Engineer: The target is an excisionase family DNA binding protein from Micrococcales, possibly just one domain: MPAFTQSPPIISIPEAAARGYASEATLRRHIRAGRLPAIRIGHRIKLRVADLDAHVDAAGVSPVDSAISVIADHVDDLDEAHRARLSALLGGDAA

The starting binder is a nanobody: EVQLVESGGGVVQPGGSLRLSCVASRIIVSLNNMAWYRQTPGNQRDWLATITSDGRLYYADSVKGRFTVSRDNAKNTVYLQMNSLRPEDTALYYCRDFNSGYWGQGTLVTVSS

The two are predicted to dock like this:
Amino acid sequence: MPAFTQSPPIISIPEAAARGYASEATLRRHIRAGRLPAIRIGHRIKLRVADLDAHVDAAGVSPVDSAISVIADHVDDLDEAHRARLSALLGGDAA
Amino acid sequence: EVQLVESGGGVVQPGGSLRLSCVASRIIVSLNNMAWYRQTPGNQRDWLATITSDGRLYYADSVKGRFTVSRDNAKNTVYLQMNSLRPEDTALYYCRDFNSGYWGQGTLVTVSS
Repeated sequence: MPAFTQSPPIISIPEAAARGYASEATLRRHIRAGRLPAIRIGHRIKLRVADLDAHVDAAGVSPVDSAISVIADHVDDLDEAHRARLSALLGGDAA
Repeated sequence: EVQLVESGGGVVQPGGSLRLSCVASRIIVSLNNMAWYRQTPGNQRDWLATITSDGRLYYADSVKGRFTVSRDNAKNTVYLQMNSLRPEDTALYYCRDFNSGYWGQGTLVTVSS
């Protein structure tokens, strides 16, 4: 029988954000979109650590996703030159 | 490929101190949420501390007040300063980059009298 001396396998949204998984806003957005499973215990929403880790593994394969997350967190700091450069890089057909 | 290399582990007496380092390549540590975990045999990795990309610090209750996470952006390195070490802190210590999901190979800390 494996020992259960480990951290709790279910944590709150603020705890997940504090651990570095994503911002609370991003976590809630992914829950609403159905991409991150959540459970309700009482009046609180909880997340399984295993689901959080699987969510990171699926998103964290690409350095591009990392860069997008950083830009999203600092969008108010982008000047017109930054935005022009991003637009030029993204100017290819998306579809 | 992202590489994270932990170092600074060793044998220390209870009450002692160690500083762990995590040197990163192919990511920029100041642009990512970076964390420290530890693992004892037969158990999953336990979260200890996080430094977020915007510099906020978070700690597990078990280490709050004893451990300090920091970074040196010029060296692309994250640190864990461990003070007032106890035998239960004996573990393999890992750093983690949350954007790639990548782990280091770990550095062993042994706290024994």

Where does it sit?

Analyst: Mainly on target A18 to Y21, where a helix runs into a loop. Binder N33, W47, T50, Y58 and F98 gather there, while binder R96 forms a salt bridge with target D53. All structures and outcomes here come from computational prediction, not from an assay.

Engineer: What does the first round, F98L+S100Y+G101A in CDR3, do?

Analyst: The predicted effect is negative. Binder F98 rests against target R19, G20 and Y21, while the other two positions only graze the target. The variant has no reliable pose, and no single mutation can be blamed.

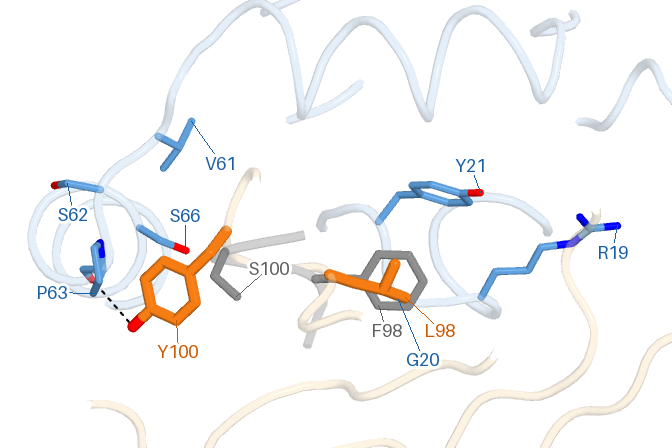
F98L+S100Y near target R19, G20, Y21 and S66, with old side chains gray, new ones orange and target residues blue. Throughout, dashed lines are the polar contacts of just the one model drawn; only those that persist from model to model count as bonds in the text.

Engineer: And Y58L, in CDR2?

Analyst: It is predicted to bind more weakly than the start. The tyrosine lies against target A18; with leucine, the binder cannot be placed confidently.

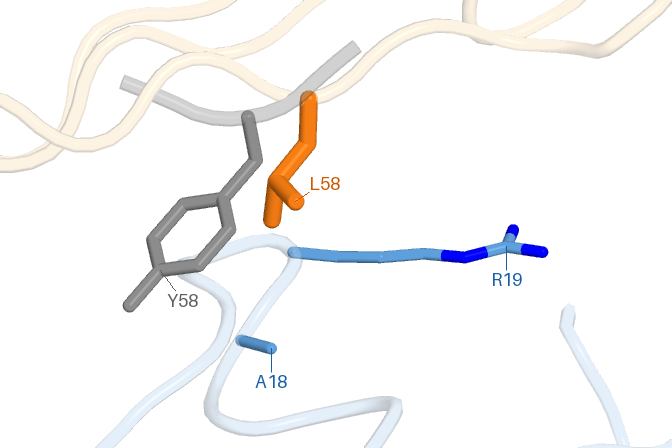
Y58L beside target A18 and R19.

Engineer: What about N33M+Y58V+G101Y, one in each CDR?

Analyst: This is a poorer predicted binder, with an uncertain pose. Methionine lacks the amide with which binder N33 hydrogen-bonds to the target G20 backbone, though the other mutations may also contribute.

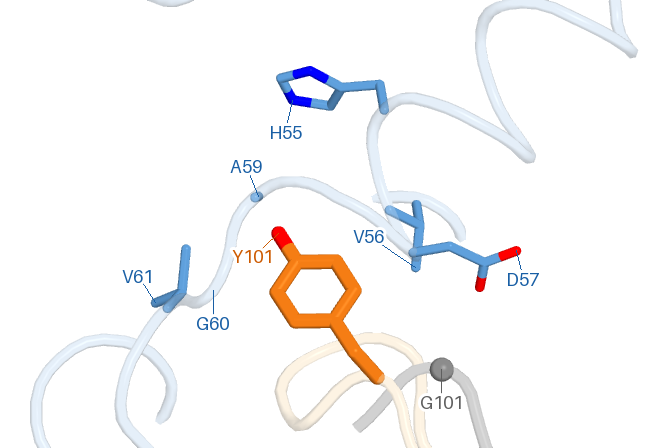
G101Y near target V56, D57 and G60.

Engineer: How does Y58N fare?

Analyst: The predicted effect is positive, and it becomes the running best. The pose shifts, and asparagine keeps the contact with target A18 while adding a hydrogen bond to its backbone. Leucine's side chain cannot make that bond, which may explain the difference.

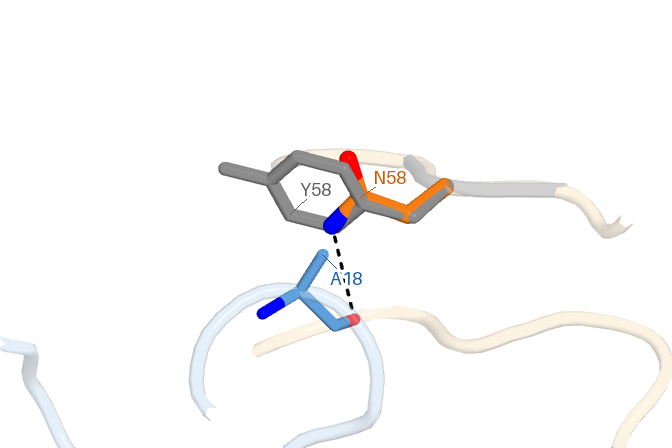
Y58N beside target A18, with the old binder laid onto the new pose.

Engineer: With Y58N carried forward, what does S30G in CDR1 do?

Analyst: The predicted effect is neutral, so it is not kept. Neither residue holds a steady target contact, although the pose moves and binder D46 comes against target Q6.

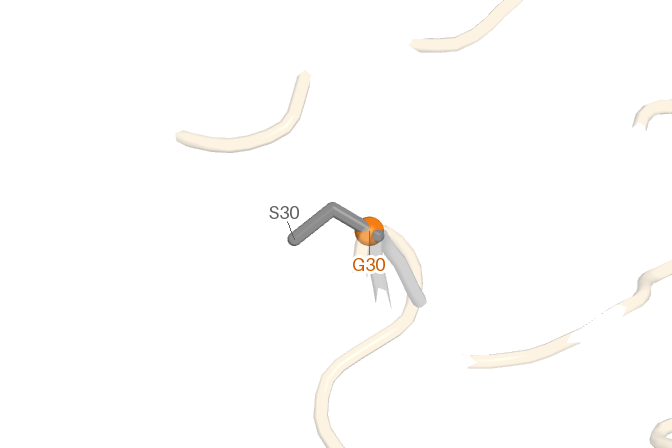
S30G, with the old binder laid onto the new pose and no target residue close enough to draw.

Engineer: And T50E in CDR2?

Analyst: It is predicted to bind far more weakly. Threonine sits against target R19 and hydrogen-bonds to its backbone. Glutamate might seem a natural partner for arginine, but no dependable pose emerges. A longer, charged side chain probably fits badly so near the backbone.

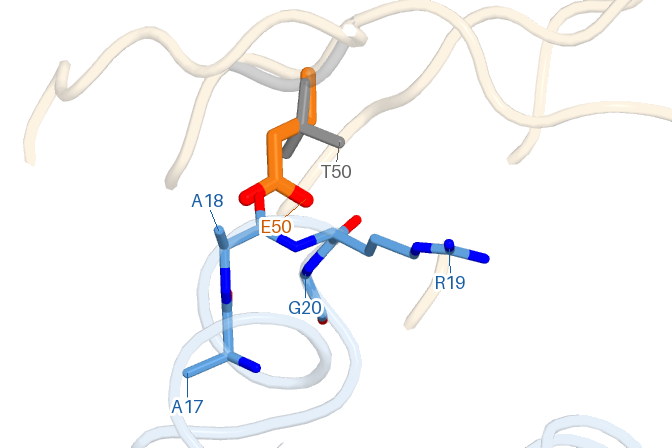
T50E near target A18, R19 and G20, with the variant laid onto the earlier pose.

Engineer: What about T52L, in the same loop?

Analyst: It gives a better predicted binder and joins Y58N in the running best. Threonine has no steady contact, whereas leucine brushes target A17, A18 and G20 in a shifted pose. The added nonpolar surface may help, but such light contacts explain little.

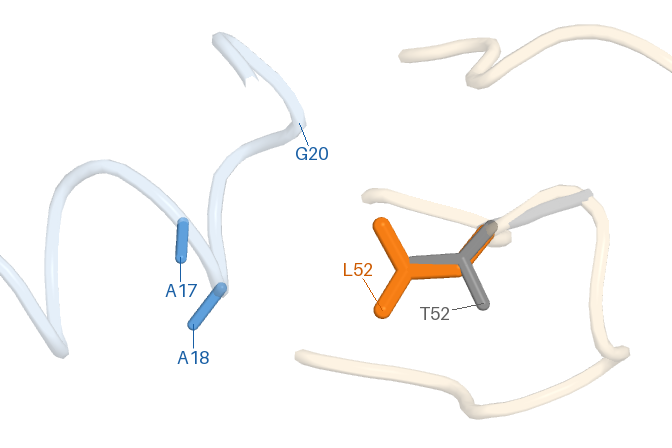
T52L near target A17, A18 and G20, with the old binder laid onto the new pose.

Engineer: How does L31F+S53D+R96H, spanning the three CDRs, compare?

Analyst: The predicted effect is strongly negative. In the running best, binder L31 grazes target V70, binder S53 hydrogen-bonds to target H74, and binder R96 pairs with target D53. The pose shifts and all these contacts vanish. Losing the salt bridge is a plausible cause, but this round does not isolate it.

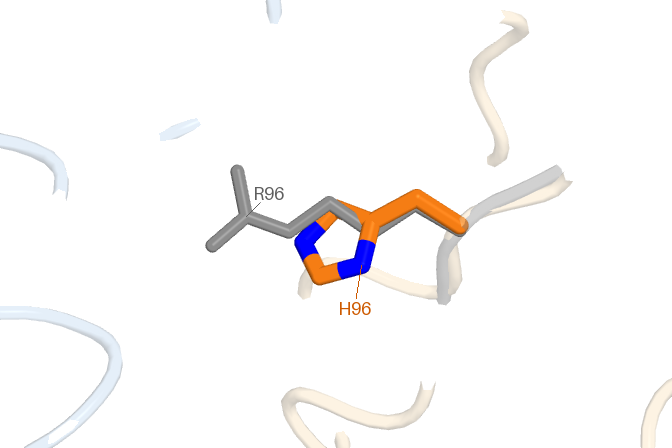
R96H, with the old binder laid onto the new pose and no target residue close enough to draw.

Engineer: And I28P+N33R+S53D, in CDR1 and CDR2?

Analyst: It is predicted to bind more tightly, and all three mutations carry forward. Binder R33 keeps the backbone bond to target G20, adds hydrogen bonds to the Y21 backbone and S69, and forms a salt bridge with D73. Position 28 has no steady contact before or after. Binder D53 gives up the bond to target H74 and sits against target D73, a like charge, so it may be merely tolerated. Elsewhere, binder L31 settles against target V70, and binder R96 and N99 gain hydrogen bonds to target Y21 and S69, respectively.

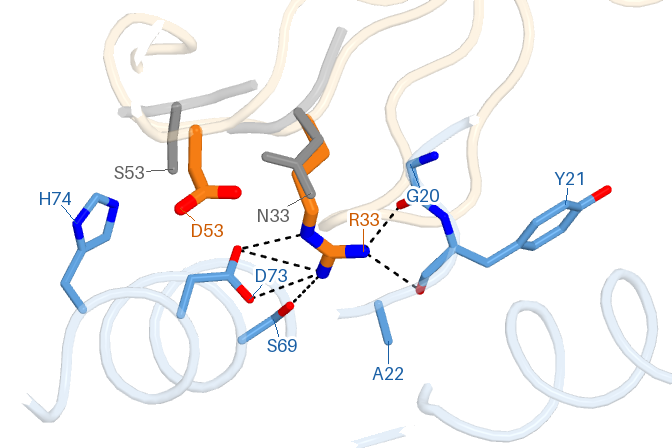
N33R+S53D near target G20, Y21, S69, D73 and H74.

Engineer: What does R33F do to that design?

Analyst: It makes a far poorer predicted binder, with no trustworthy pose. Phenylalanine has bulk, but neither the charge nor the hydrogen-bond donors that arginine offers the target.

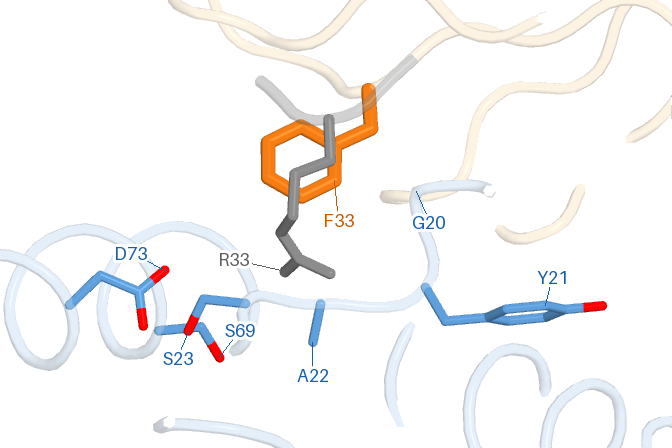
R33F near target G20, Y21, S69 and D73.

Engineer: And R33Q?

Analyst: It too is predicted to bind far more weakly. The pose shifts, and glutamine retains only the packing against target G20. Binder L31 also loses target V70, and binder N99 its bond to target S69. Polarity alone seems insufficient without arginine's reach and charge.

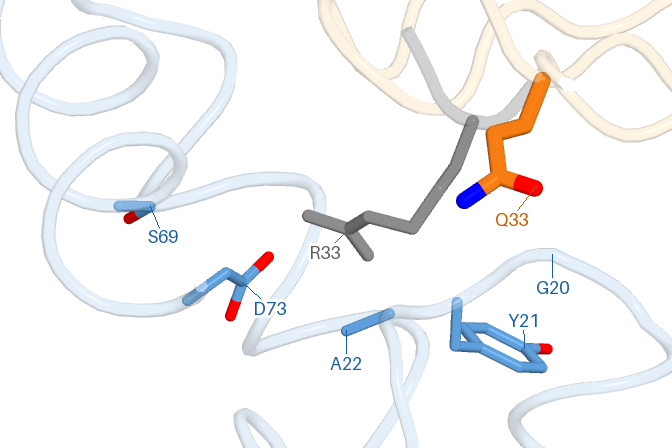
R33Q near target G20, Y21, S69 and D73.

Engineer: What about R33M+F98S+S100Q?

Analyst: The predicted effect is strongly negative, and the pose is unresolved. The binder gives up both the R33 network and the F98 ring, which now also meets target V56; binder S100 is peripheral. Their shares of the loss cannot be separated.

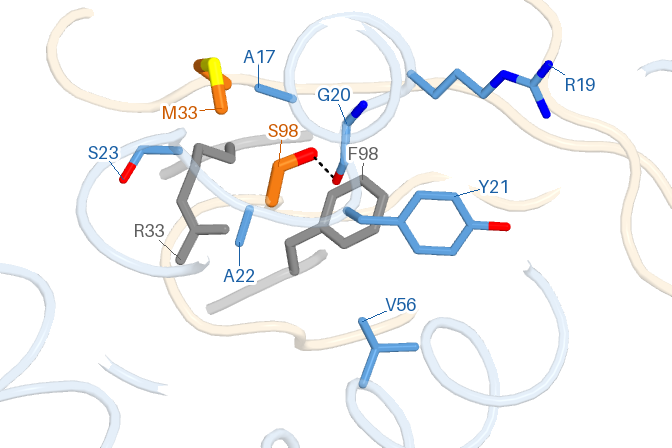
R33M+F98S near target R19, G20, Y21 and V56.

Engineer: How does I27L+T50Q+G101Y turn out?

Analyst: It is a much poorer predicted binder, again without a reliable pose. In the running best, CDR1's I27 leans on target P63, binder T50 bonds to the target R19 backbone, and binder G101 skims target V56 and D57. Lengthening residue 50 may hurt, as with T50E, but any of the three could contribute.

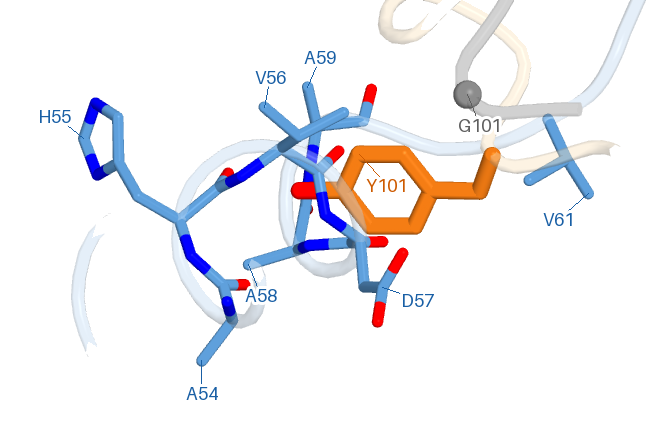
G101Y near target V56, D57 and V61, with the variant laid onto the earlier pose.

Engineer: What does F98N do alone?

Analyst: It is predicted to bind far more weakly. Asparagine touches target G20 and bonds to its backbone, but loses R19, Y21 and V56. Binder R96 also loses its bond to target Y21. New contacts elsewhere, including a salt bridge from R96 to target D57, apparently cannot replace the ring's broad packing.

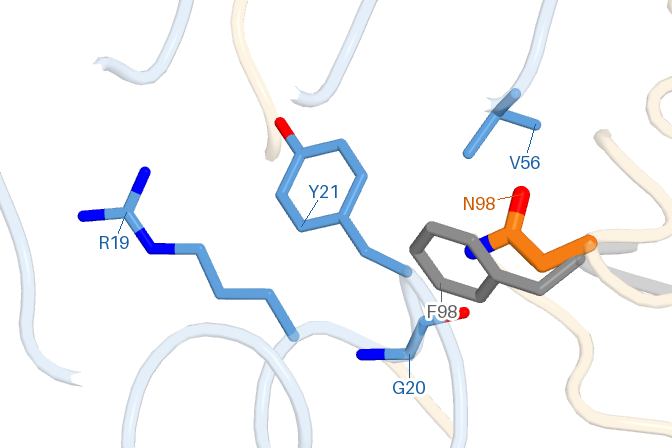
F98N near target R19, G20, Y21 and V56.

Engineer: And F98I?

Analyst: The predicted effect is again strongly negative. Isoleucine keeps target G20 and Y21 but misses R19 and V56, and binder R96 makes the same exchange. This suggests that the ring's size and shape matter beyond hydrophobicity.

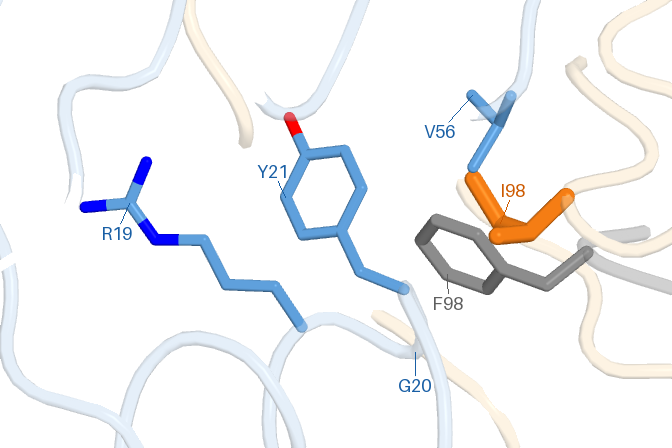
F98I near target R19, G20, Y21 and V56.

Engineer: What about L52F in CDR2?

Analyst: It is a poorer predicted binder. Phenylalanine presses on target G20, which leucine only brushes, but binder L31 and R33 lose their packing against target V70 and D73, respectively. The extra bulk may unsettle its neighbours.

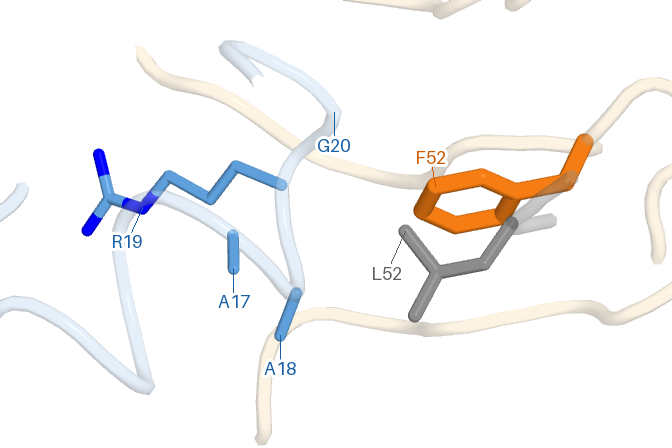
L52F near target A17, A18, R19 and G20.

Engineer: Which design is best overall?

Analyst: The one carrying I28P+N33R+T52L+S53D+Y58N. It is a far better predicted binder than the start, with a moderately confident interface: EVQLVESGGGVVQPGGSLRLSCVASRIPVSLNRMAWYRQTPGNQRDWLATILDDGRLNYADSVKGRFTVSRDNAKNTVYLQMNSLRPEDTALYYCRDFNSGYWGQGTLVTVSS

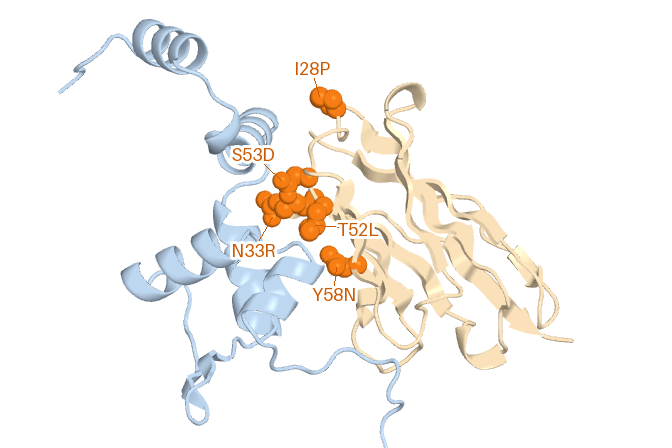
The whole final complex, with the target pale blue, the binder pale orange and side chains that differ from the start as orange spheres.

Engineer: So what does this target want from a binder?

Analyst: The predictions favor hydrogen bonds to the target backbone from A18 to Y21, supplied by compact polar N58 and T50 and by R33, whose long, positive side chain also reaches target S69 and D73. They favor an aromatic ring at binder 98, spanning target R19, G20, Y21 and V56, and leucine over threonine or phenylalanine at binder 52. Binder R96, paired with target D53, looks worth keeping, though it changes only in combination. Neither I28P nor S53D has a demonstrated benefit of its own.

They disfavor phenylalanine or glutamine at binder 33, glutamate at 50, leucine at 58, and smaller side chains at 98. A new local contact is not enough to justify a mutation when other packing is lost with it.